# Shaping an antibody against a serine recombinase

Charged side chains give up water when buried and need polar partners in return, while nonpolar ones need a close fit. This site on a PinQ/PinR-type serine recombinase from Enterobacteriaceae poses both problems, mixing arginines and glutamates with hydrophobic residues.

Target: MSRVFAYCRVSTLEQTTENQRREIEAAGFAIRSQRLIEEHISGSVAASERPGFIRLLDRMENGDVLIVTKLDRLGRALLQIVGGDKLIIPFC

Starting antibody Fv, heavy and light chains: VH: QVQLQQSGAEVMKPGASVKISCKGTGYTFTGYFMEWVKQRPGHGLERIGEISPNMNDINYNEKFRGKATFTADKSSKTAYMQLSSLTSEDSAVYYCARLKQTLDAMDYWGQGTSVTVSS VL: DVLMTQTPLSLPVSLGDQASISCRSSQSLEDEYGKNQLEWYLQKPGQSPKLLIYKASIRYSGVPDRFSGSGSGTDFTLKISRVEAEDLGVYYCFQNLEFPLTFGGGTKLEIK

Folding the sequences together gives this model.
């Protein structure tokens, strides 16, 4: 059994996560809103420097999966903790 | 056209177990939580919990932990709920429902499965 | 647990009347984005429940505009401007903010 989280970065403009949730549905992943983390931060801020993203990764345990709708310039990605390492798998 | 088709009515003895199925067609089965809801006569609706078929991400209302067990089969697009150690309090109609995550709401419901527990 | 209290339990009406159903929660249903995670469902006799309203005030696709939801925080109302025969049944509110997610006790809309 894997816990599944989602991370959605939105700009400072009044944007919603609805389009990103639709993309996650289309990719075949169900995410409960309580496990969807939205961060309002500039895309120019590197993912490794985003406070919400860092705290989310610290919450993840071995076997957990994180769906990322935009990770820097990689597009959509799947992140999984495997043996204490973070495995990054781009998809799209 | 989204459709949730549940298995037929069950008449069971106390202490037995029953497994209810819910087949979801007309949409990407793995992209949505399947919710389970109980309706006893005179007691309204009560949410049991949910399962994500792709990752087996499961949430139970604690009241039903140990009573209900969720599984899903991606290849048959079918979610299952097993009820164990049946008592008369388990006599109810049980619904499956799809959670539409863009709405955060249950937008399609199965037709219901009646479970009757009698001696 | 968040307690959801609906009033009245039974609401007899004549066709064409306005109907108003109250749902109160034991704690605020406003999420961190300012949205009230409150839904309304209708169960017509012999049928499964159907979604009417989500996020307190947004009508689900295909729901007639005579249905409207309002309220925030702990107090919510569903209004039907002109009751039709197809509107009869039991109305449930549902909170989708705090686990365990809970329904109200229901309000039966029926003919006088």
């Amino acid at each position: 059994m894997s816990r599944v989280f989602a991370y959605c970065r939105v700009s400072t403009l009044e944007q919603t996560t609805e389009n990103q949730r639709r993309e996650i549905e289309a990719a075949g992943f169900a995410i409960r809103s309580q496990r969807l983390i939205e961060e309002h931060i500039s895309g120019s801020v590197a993912a490794s420097e985003r406070p919400g993203f860092i705290r989310l990764l610290d919450r993840m345990e071995n076997g957990d999966v994180l769906i990322v709708t935009k990770l820097d310039r990689l597009g959509r990605a799947l992140l999984q903790i495997v043996g204490g390492d973070k495995l990054i798998i781009p998809f799209c | 056209q989204v459709q949730l088709q549940q298995s037929g009515a069950e008449v069971m003895k106390p202490g037995a177990s029953v497994k209810i199925s819910c087949k979801g067609t007309g949409y990407t089965f793995t992209g949505y939580f399947m919710e389970w809801v109980k309706q006893r006569p005179g007691h309204g609706l009560e949410r049991i919990g949910e399962i994500s078929p792709n990752m087996n991400d499961i949430n139970y209302n604690e009241k039903f932990r140990g009573k209900a067990t969720f599984t899903a089969d991606k290849s048959s697009k079918t979610a299952y709920m097993q009820l164990s150690s049946l008592t008369s309090e388990d006599s109810a109609v049980y619904y499956c429902a799809r959670l539409k995550q863009t709405l955060d709401a249950m937008d399609y419901w199965g037709q219901g499965t009646s479970v009757t527990v009698s001696s | 647990d968040v307690l959801m209290t609906q009033t009245p339990l039974s609401l007899p009406v004549s066709l064409g009347d306005q109907a108003s159903i109250s749902c109160r929660s034991s704690q605020s249903l406003e999420d961190e984005y300012g949205k009230n995670q409150l839904e309304w469902y209708l169960q017509k006799p012999g049928q499964s429940p159907k979604l009417l309203i989500y996020k307190a005030s947004i009508r689900y696709s295909g729901v007639p505009d005579r249905f409207s939801g309002s309220g925030s925080g702990t107090d919510f109302t569903l209004k039907i401007s002109r009751v039709e025969a197809e509107d009869l049944g039991v109305y449930y509110c549902f909170q989708n903010l705090e686990f365990p997610l809970t329904f109200g006790g229901g309000t039966k809309l029926e003919i006088k």

All structures and binding effects here are computed predictions, not experimental findings. Numbering runs sequentially along each chain. Each mutant is compared with the baseline, the best design so far.

## Heavy I58N + light Y33F

Is this pair predicted to bind more strongly, more weakly or the same?

Result: More weakly. In the baseline, heavy I58 grazes target M1 and light Y33 rests against target E38. The mutant has no reliable pose, so neither the added amide nor the lost hydroxyl can be blamed.

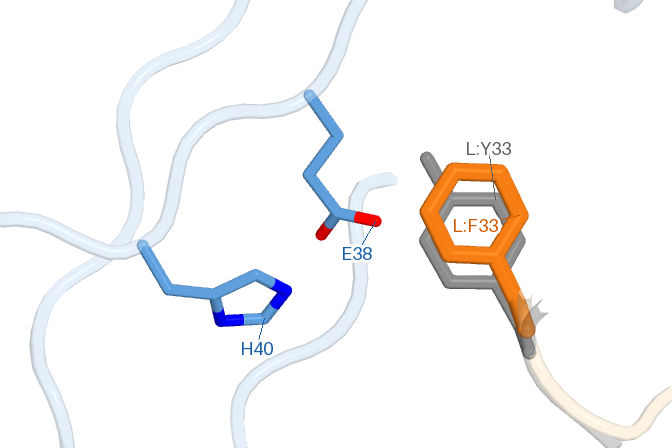
Light Y33F, overlaid on the baseline pose near target E38 and H40, with the old side chain gray, the new orange and the target blue. These views use one predicted model apiece and draw its polar contacts as dashes; only those that persist from model to model count as bonds in the text.

## Heavy N56D

Is heavy N56D favourable for binding?

Result: It is predicted to be neutral, and the baseline stays. This CDR-H2 residue brushes target M1 before, and M1 and S2 after. The new charge finds no salt-bridge partner.

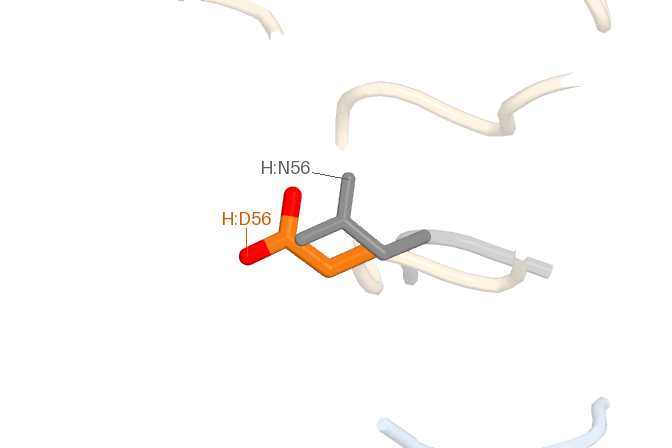
Heavy N56D, with no target residue close enough to draw.

## Heavy M55F + heavy D104N

Suppose both replacements are made. What happens?

Result: Predicted binding improves, and both are kept. Heavy F55 retains methionine's hydrophobic contacts with target V4, F29 and V65, adding a backbone hydrogen bond with S2. Heavy 104 trades a salt bridge to target R21 for a hydrogen bond to R32, while still bonding to S33. Either replacement could be responsible.

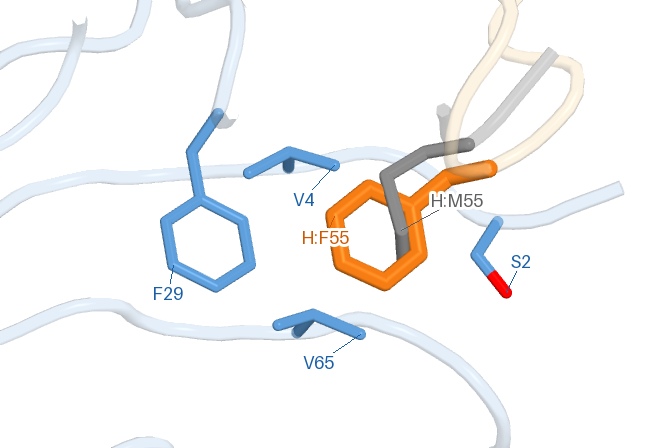
Heavy M55F beside target S2, V4, F29 and V65.

## Heavy N56L + light N96Y

Does this pair strengthen the antibody's hold?

Result: No, predicted binding is far weaker. Heavy N56 is peripheral, but light N96 hydrogen-bonds to target R32 and Q34. Tyrosine may crowd that polar spot, though the model cannot place this mutant confidently.

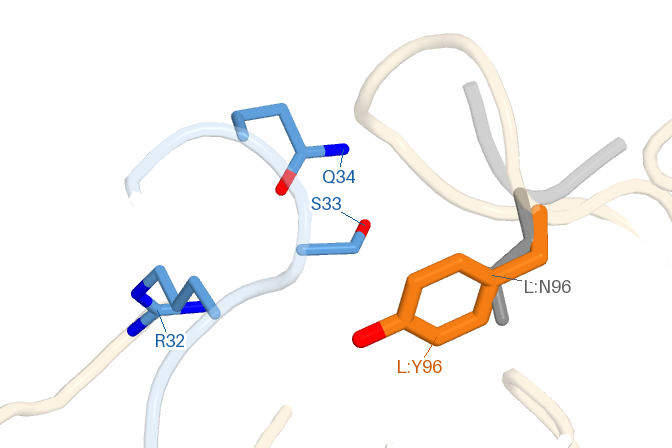
Light N96Y beside target R32, S33 and Q34.

## Light L101G

Stronger, weaker or unchanged with light L101G?

Result: Much weaker, the model predicts. The leucine only skims target R32 and Q34, which does not explain the loss of a dependable pose. It may support CDR-L3, which glycine could loosen.

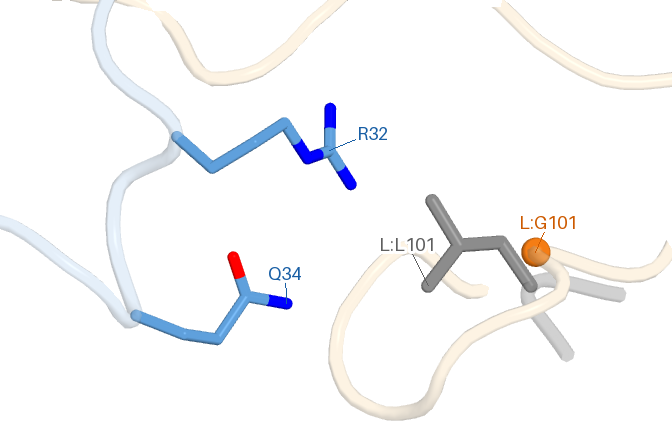
Light L101G beside target R32 and Q34.

## Heavy N54Q + heavy Q101W

Would these replacements favour binding?

Result: Yes, the prediction is favourable, and both enter the baseline. Heavy 54 exchanges a hydrogen bond to target G28's backbone for packing against F29. At heavy 101, glutamine lies against target E25 and bonds to nearby backbone. Tryptophan spreads across R21, I24, E25, A30 and I31, keeping the bond to F29's backbone. Its broad ring plausibly helps, although this pair cannot apportion credit.

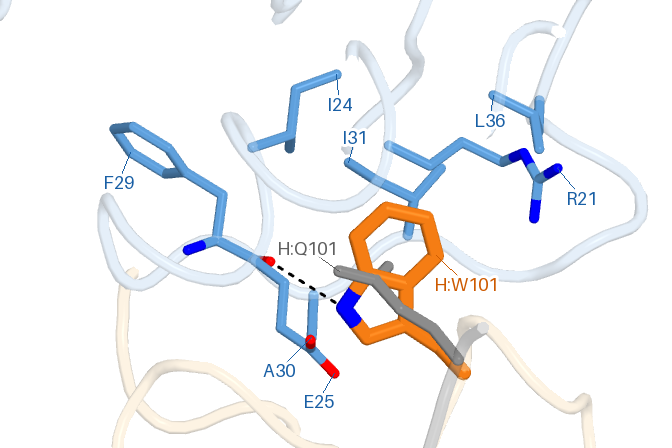
Heavy Q101W among target R21, I24, E25, F29, A30 and I31.

## Heavy W101D + light N96D

What happens if both positions become aspartate?

Result: Binding is predicted to weaken sharply, and no convincing pose emerges. Heavy D101 removes the broad ring and puts negative charge where target E25 could repel it. That could mask any effect of light D96, which replaces a hydrogen-bond partner of target R32.

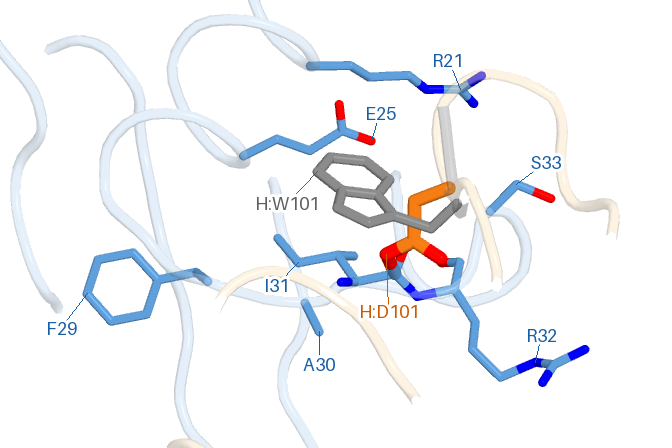
Heavy W101D near target R21, E25, F29, A30 and I31.

## Light N96E

Does light N96E tighten binding?

Result: Yes, in the prediction, and it is carried forward. The hydrogen bond to target R32 becomes a salt bridge, and the backbone bonds to Q34. Glutamate appears to have suitable charge and reach to join heavy E35 and E50 around that arginine.

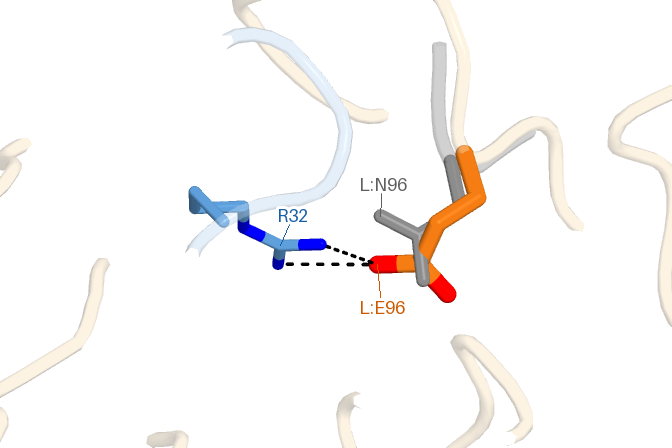
Light N96E beside target R32.

## Heavy Q54F + heavy N104Y

Does this mutant sort as stronger, weaker or unchanged?

Result: Far weaker by prediction, with its placement uncertain. Heavy Q54 lies against target F29, and heavy N104 hydrogen-bonds to R32 and S33. Either aromatic ring might be too bulky for its spot.

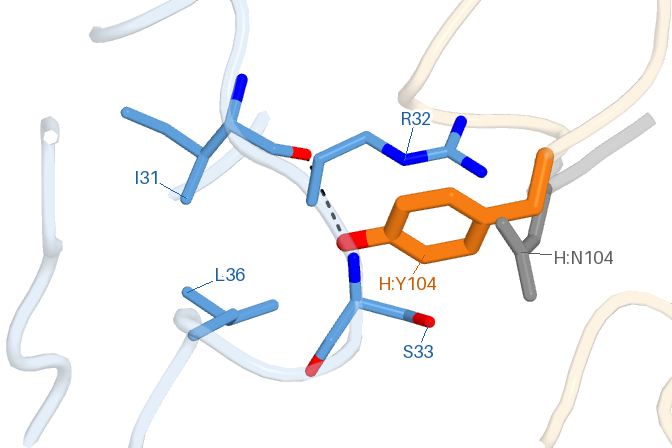
Heavy N104Y beside target I31, R32, S33 and L36.

## Heavy T28N + heavy S52A

Is this a favourable pair?

Result: Yes, modelled binding improves, and both join the baseline. Heavy T28 merely grazes target G28, whereas asparagine hydrogen-bonds to the backbone of A26 in the helix. Heavy 52 hardly meets target A30 either way. The new bond may help, but shedding serine's hydroxyl could also matter.

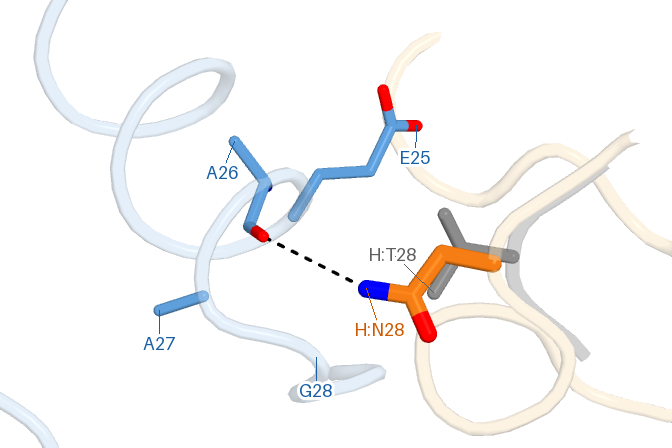
Heavy T28N beside target E25, A26, A27 and G28.

## Heavy F33Y + heavy N56G

Suppose these two are introduced. How does binding respond?

Result: It is expected to fall steeply. Heavy Y33 covers target A30, I31 and R32 just as phenylalanine does, while heavy G56 loses most contact with M1. Elsewhere, heavy N28's bond to A26 disappears, as does some packing against R32 and R3. A poorly accommodated hydroxyl or a looser CDR-H2 might shift the fit.

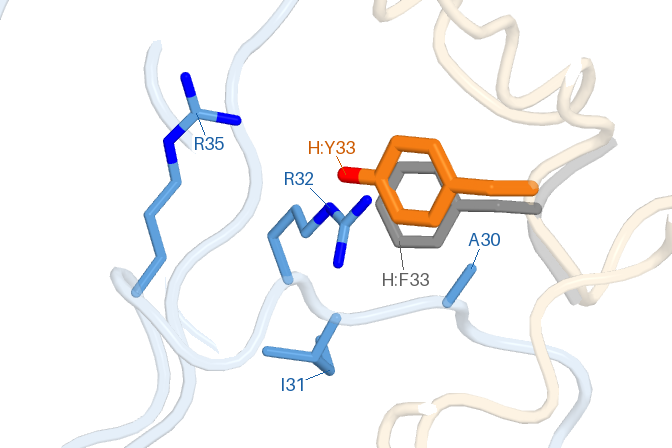
Heavy F33Y beside target A30, I31, R32 and R35.

## Heavy W101H

Does histidine here strengthen the hold?

Result: No, computed binding is far weaker. Histidine still contacts target R21 and E25 and bonds to R21's backbone, but loses I24, A30, I31 and the bond to F29. Neighbouring heavy T102 also lets go of E25. This single replacement suggests that tryptophan's broad surface matters and that aromaticity alone is insufficient.

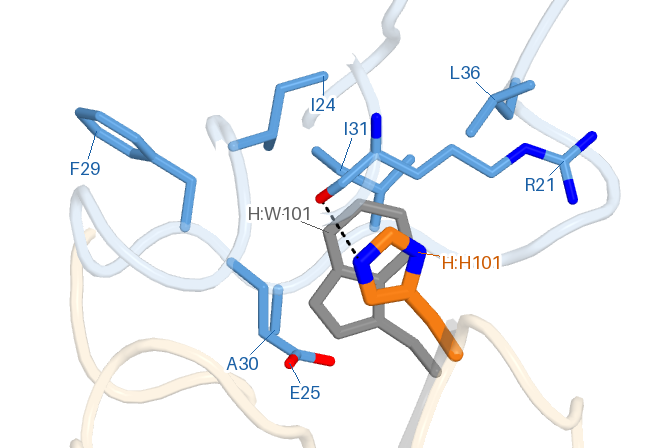
Heavy W101H among target R21, I24, E25, F29, A30 and I31.

## Heavy F55M

Is heavy F55M stronger, weaker or unchanged?

Result: About unchanged in the prediction, so F55 stays. Methionine keeps target V4 and F29, loses L78, and packs against S2 instead of hydrogen-bonding to it. Either hydrophobic side chain seems adequate, hinting that heavy D104N contributes to the earlier paired gain.

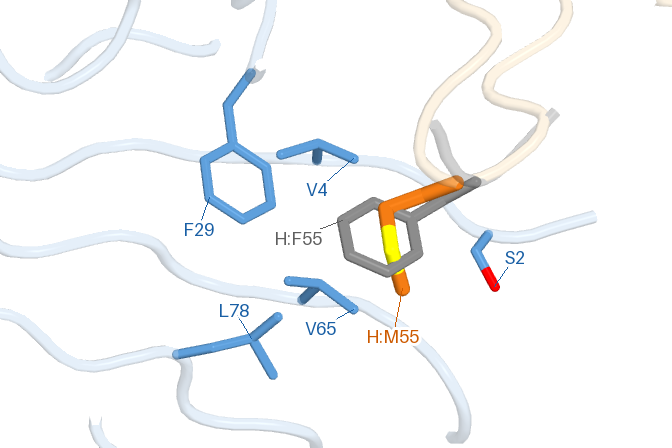
Heavy F55M beside target S2, V4, F29, V65 and L78.

## Heavy F55Q + heavy D57I

Would this pair be favourable?

Result: No, it is predicted to be strongly unfavourable. Heavy Q55 keeps target F29 and bonds to A30's backbone, but leaves V4 and L78. Heavy I57 packs against target S2, V4 and V65, forfeiting aspartate's salt bridge to R35 and bond to V4's backbone. The new contacts apparently cannot repay those losses, though the individual costs are unknown.

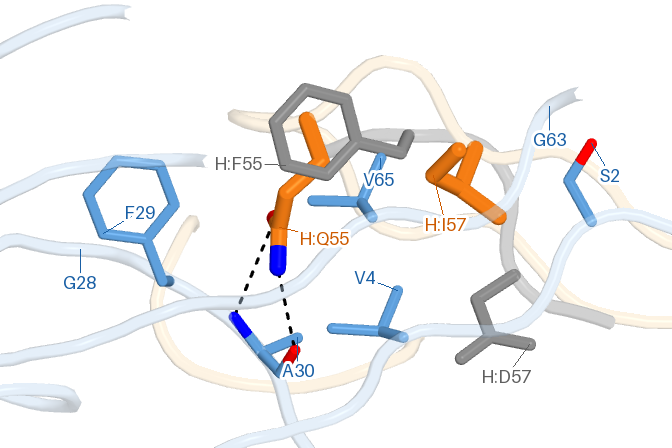
Heavy F55Q + heavy D57I near target S2, V4, F29, A30 and V65.

## Heavy T102Q + light F99T

What would these replacements do to binding?

Result: They are expected to weaken it greatly, leaving no trustworthy pose. Heavy T102 packs and hydrogen-bonds with target R21 and E25, while light F99 covers R32 and Q34. Lengthening the first or shrinking the second could spoil the fit.

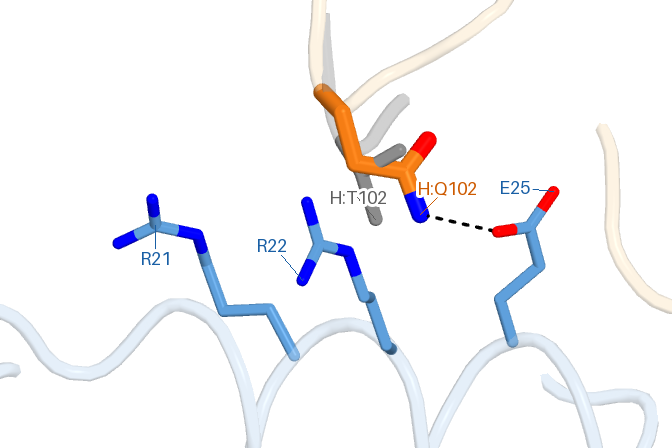
Heavy T102Q beside target R21, R22 and E25.

## Heavy G31K

Does heavy G31K strengthen binding?

Result: No, predicted binding drops markedly. The glycine lightly touches target E25, G28, F29 and A30. Lysine might pair with E25 in principle, but the model finds no credible arrangement. There may be no room, or CDR-H1 may need glycine's backbone flexibility.

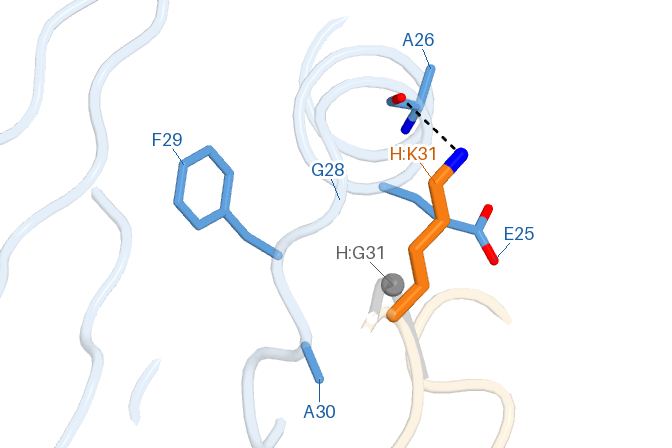
Heavy G31K beside target E25, A26, G28, F29 and A30.

## What this target wants

The best design carries heavy T28N + S52A + N54Q + M55F + Q101W + D104N and light N96E. It is predicted to bind far better than the start, with a confidently modelled interface.

Final design: VH: QVQLQQSGAEVMKPGASVKISCKGTGYNFTGYFMEWVKQRPGHGLERIGEIAPQFNDINYNEKFRGKATFTADKSSKTAYMQLSSLTSEDSAVYYCARLKWTLNAMDYWGQGTSVTVSS VL: DVLMTQTPLSLPVSLGDQASISCRSSQSLEDEYGKNQLEWYLQKPGQSPKLLIYKASIRYSGVPDRFSGSGSGTDFTLKISRVEAEDLGVYYCFQELEFPLTFGGGTKLEIK

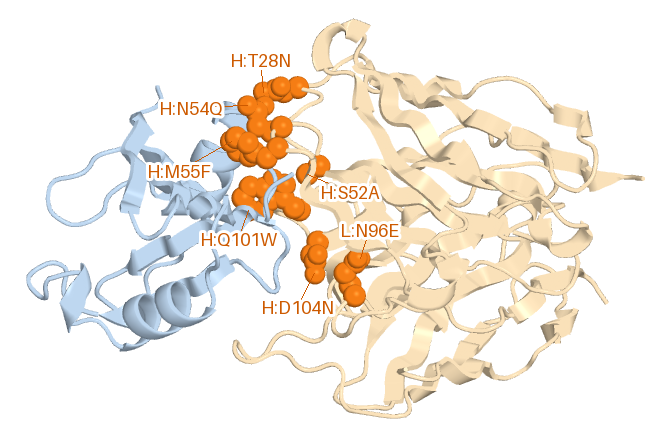
The final complex, with the target pale blue, the binder pale orange and changed side chains as orange spheres.

The predictions favour surrounding target R32 with acids at heavy 35, heavy 50 and light 96, a hydrogen-bonding amide at heavy 104, and phenylalanines at heavy 33 and light 99. Along the target helix, they favour tryptophan at heavy 101, with heavy Y32, K100 and T102 engaging E25 and heavy N28 reaching A26. The patch around target V4 and F29 suits phenylalanine or methionine at heavy 55, beside an aspartate at heavy 57 that pairs with R35.

They argue against histidine at heavy 101, lysine at heavy 31 and glycine at light 101, so even a lightly touching residue may matter. Bulky rings at the polar positions around R32, and swapping the hydrophobic and charged roles in CDR-H2, also look risky, though that evidence comes only from paired replacements.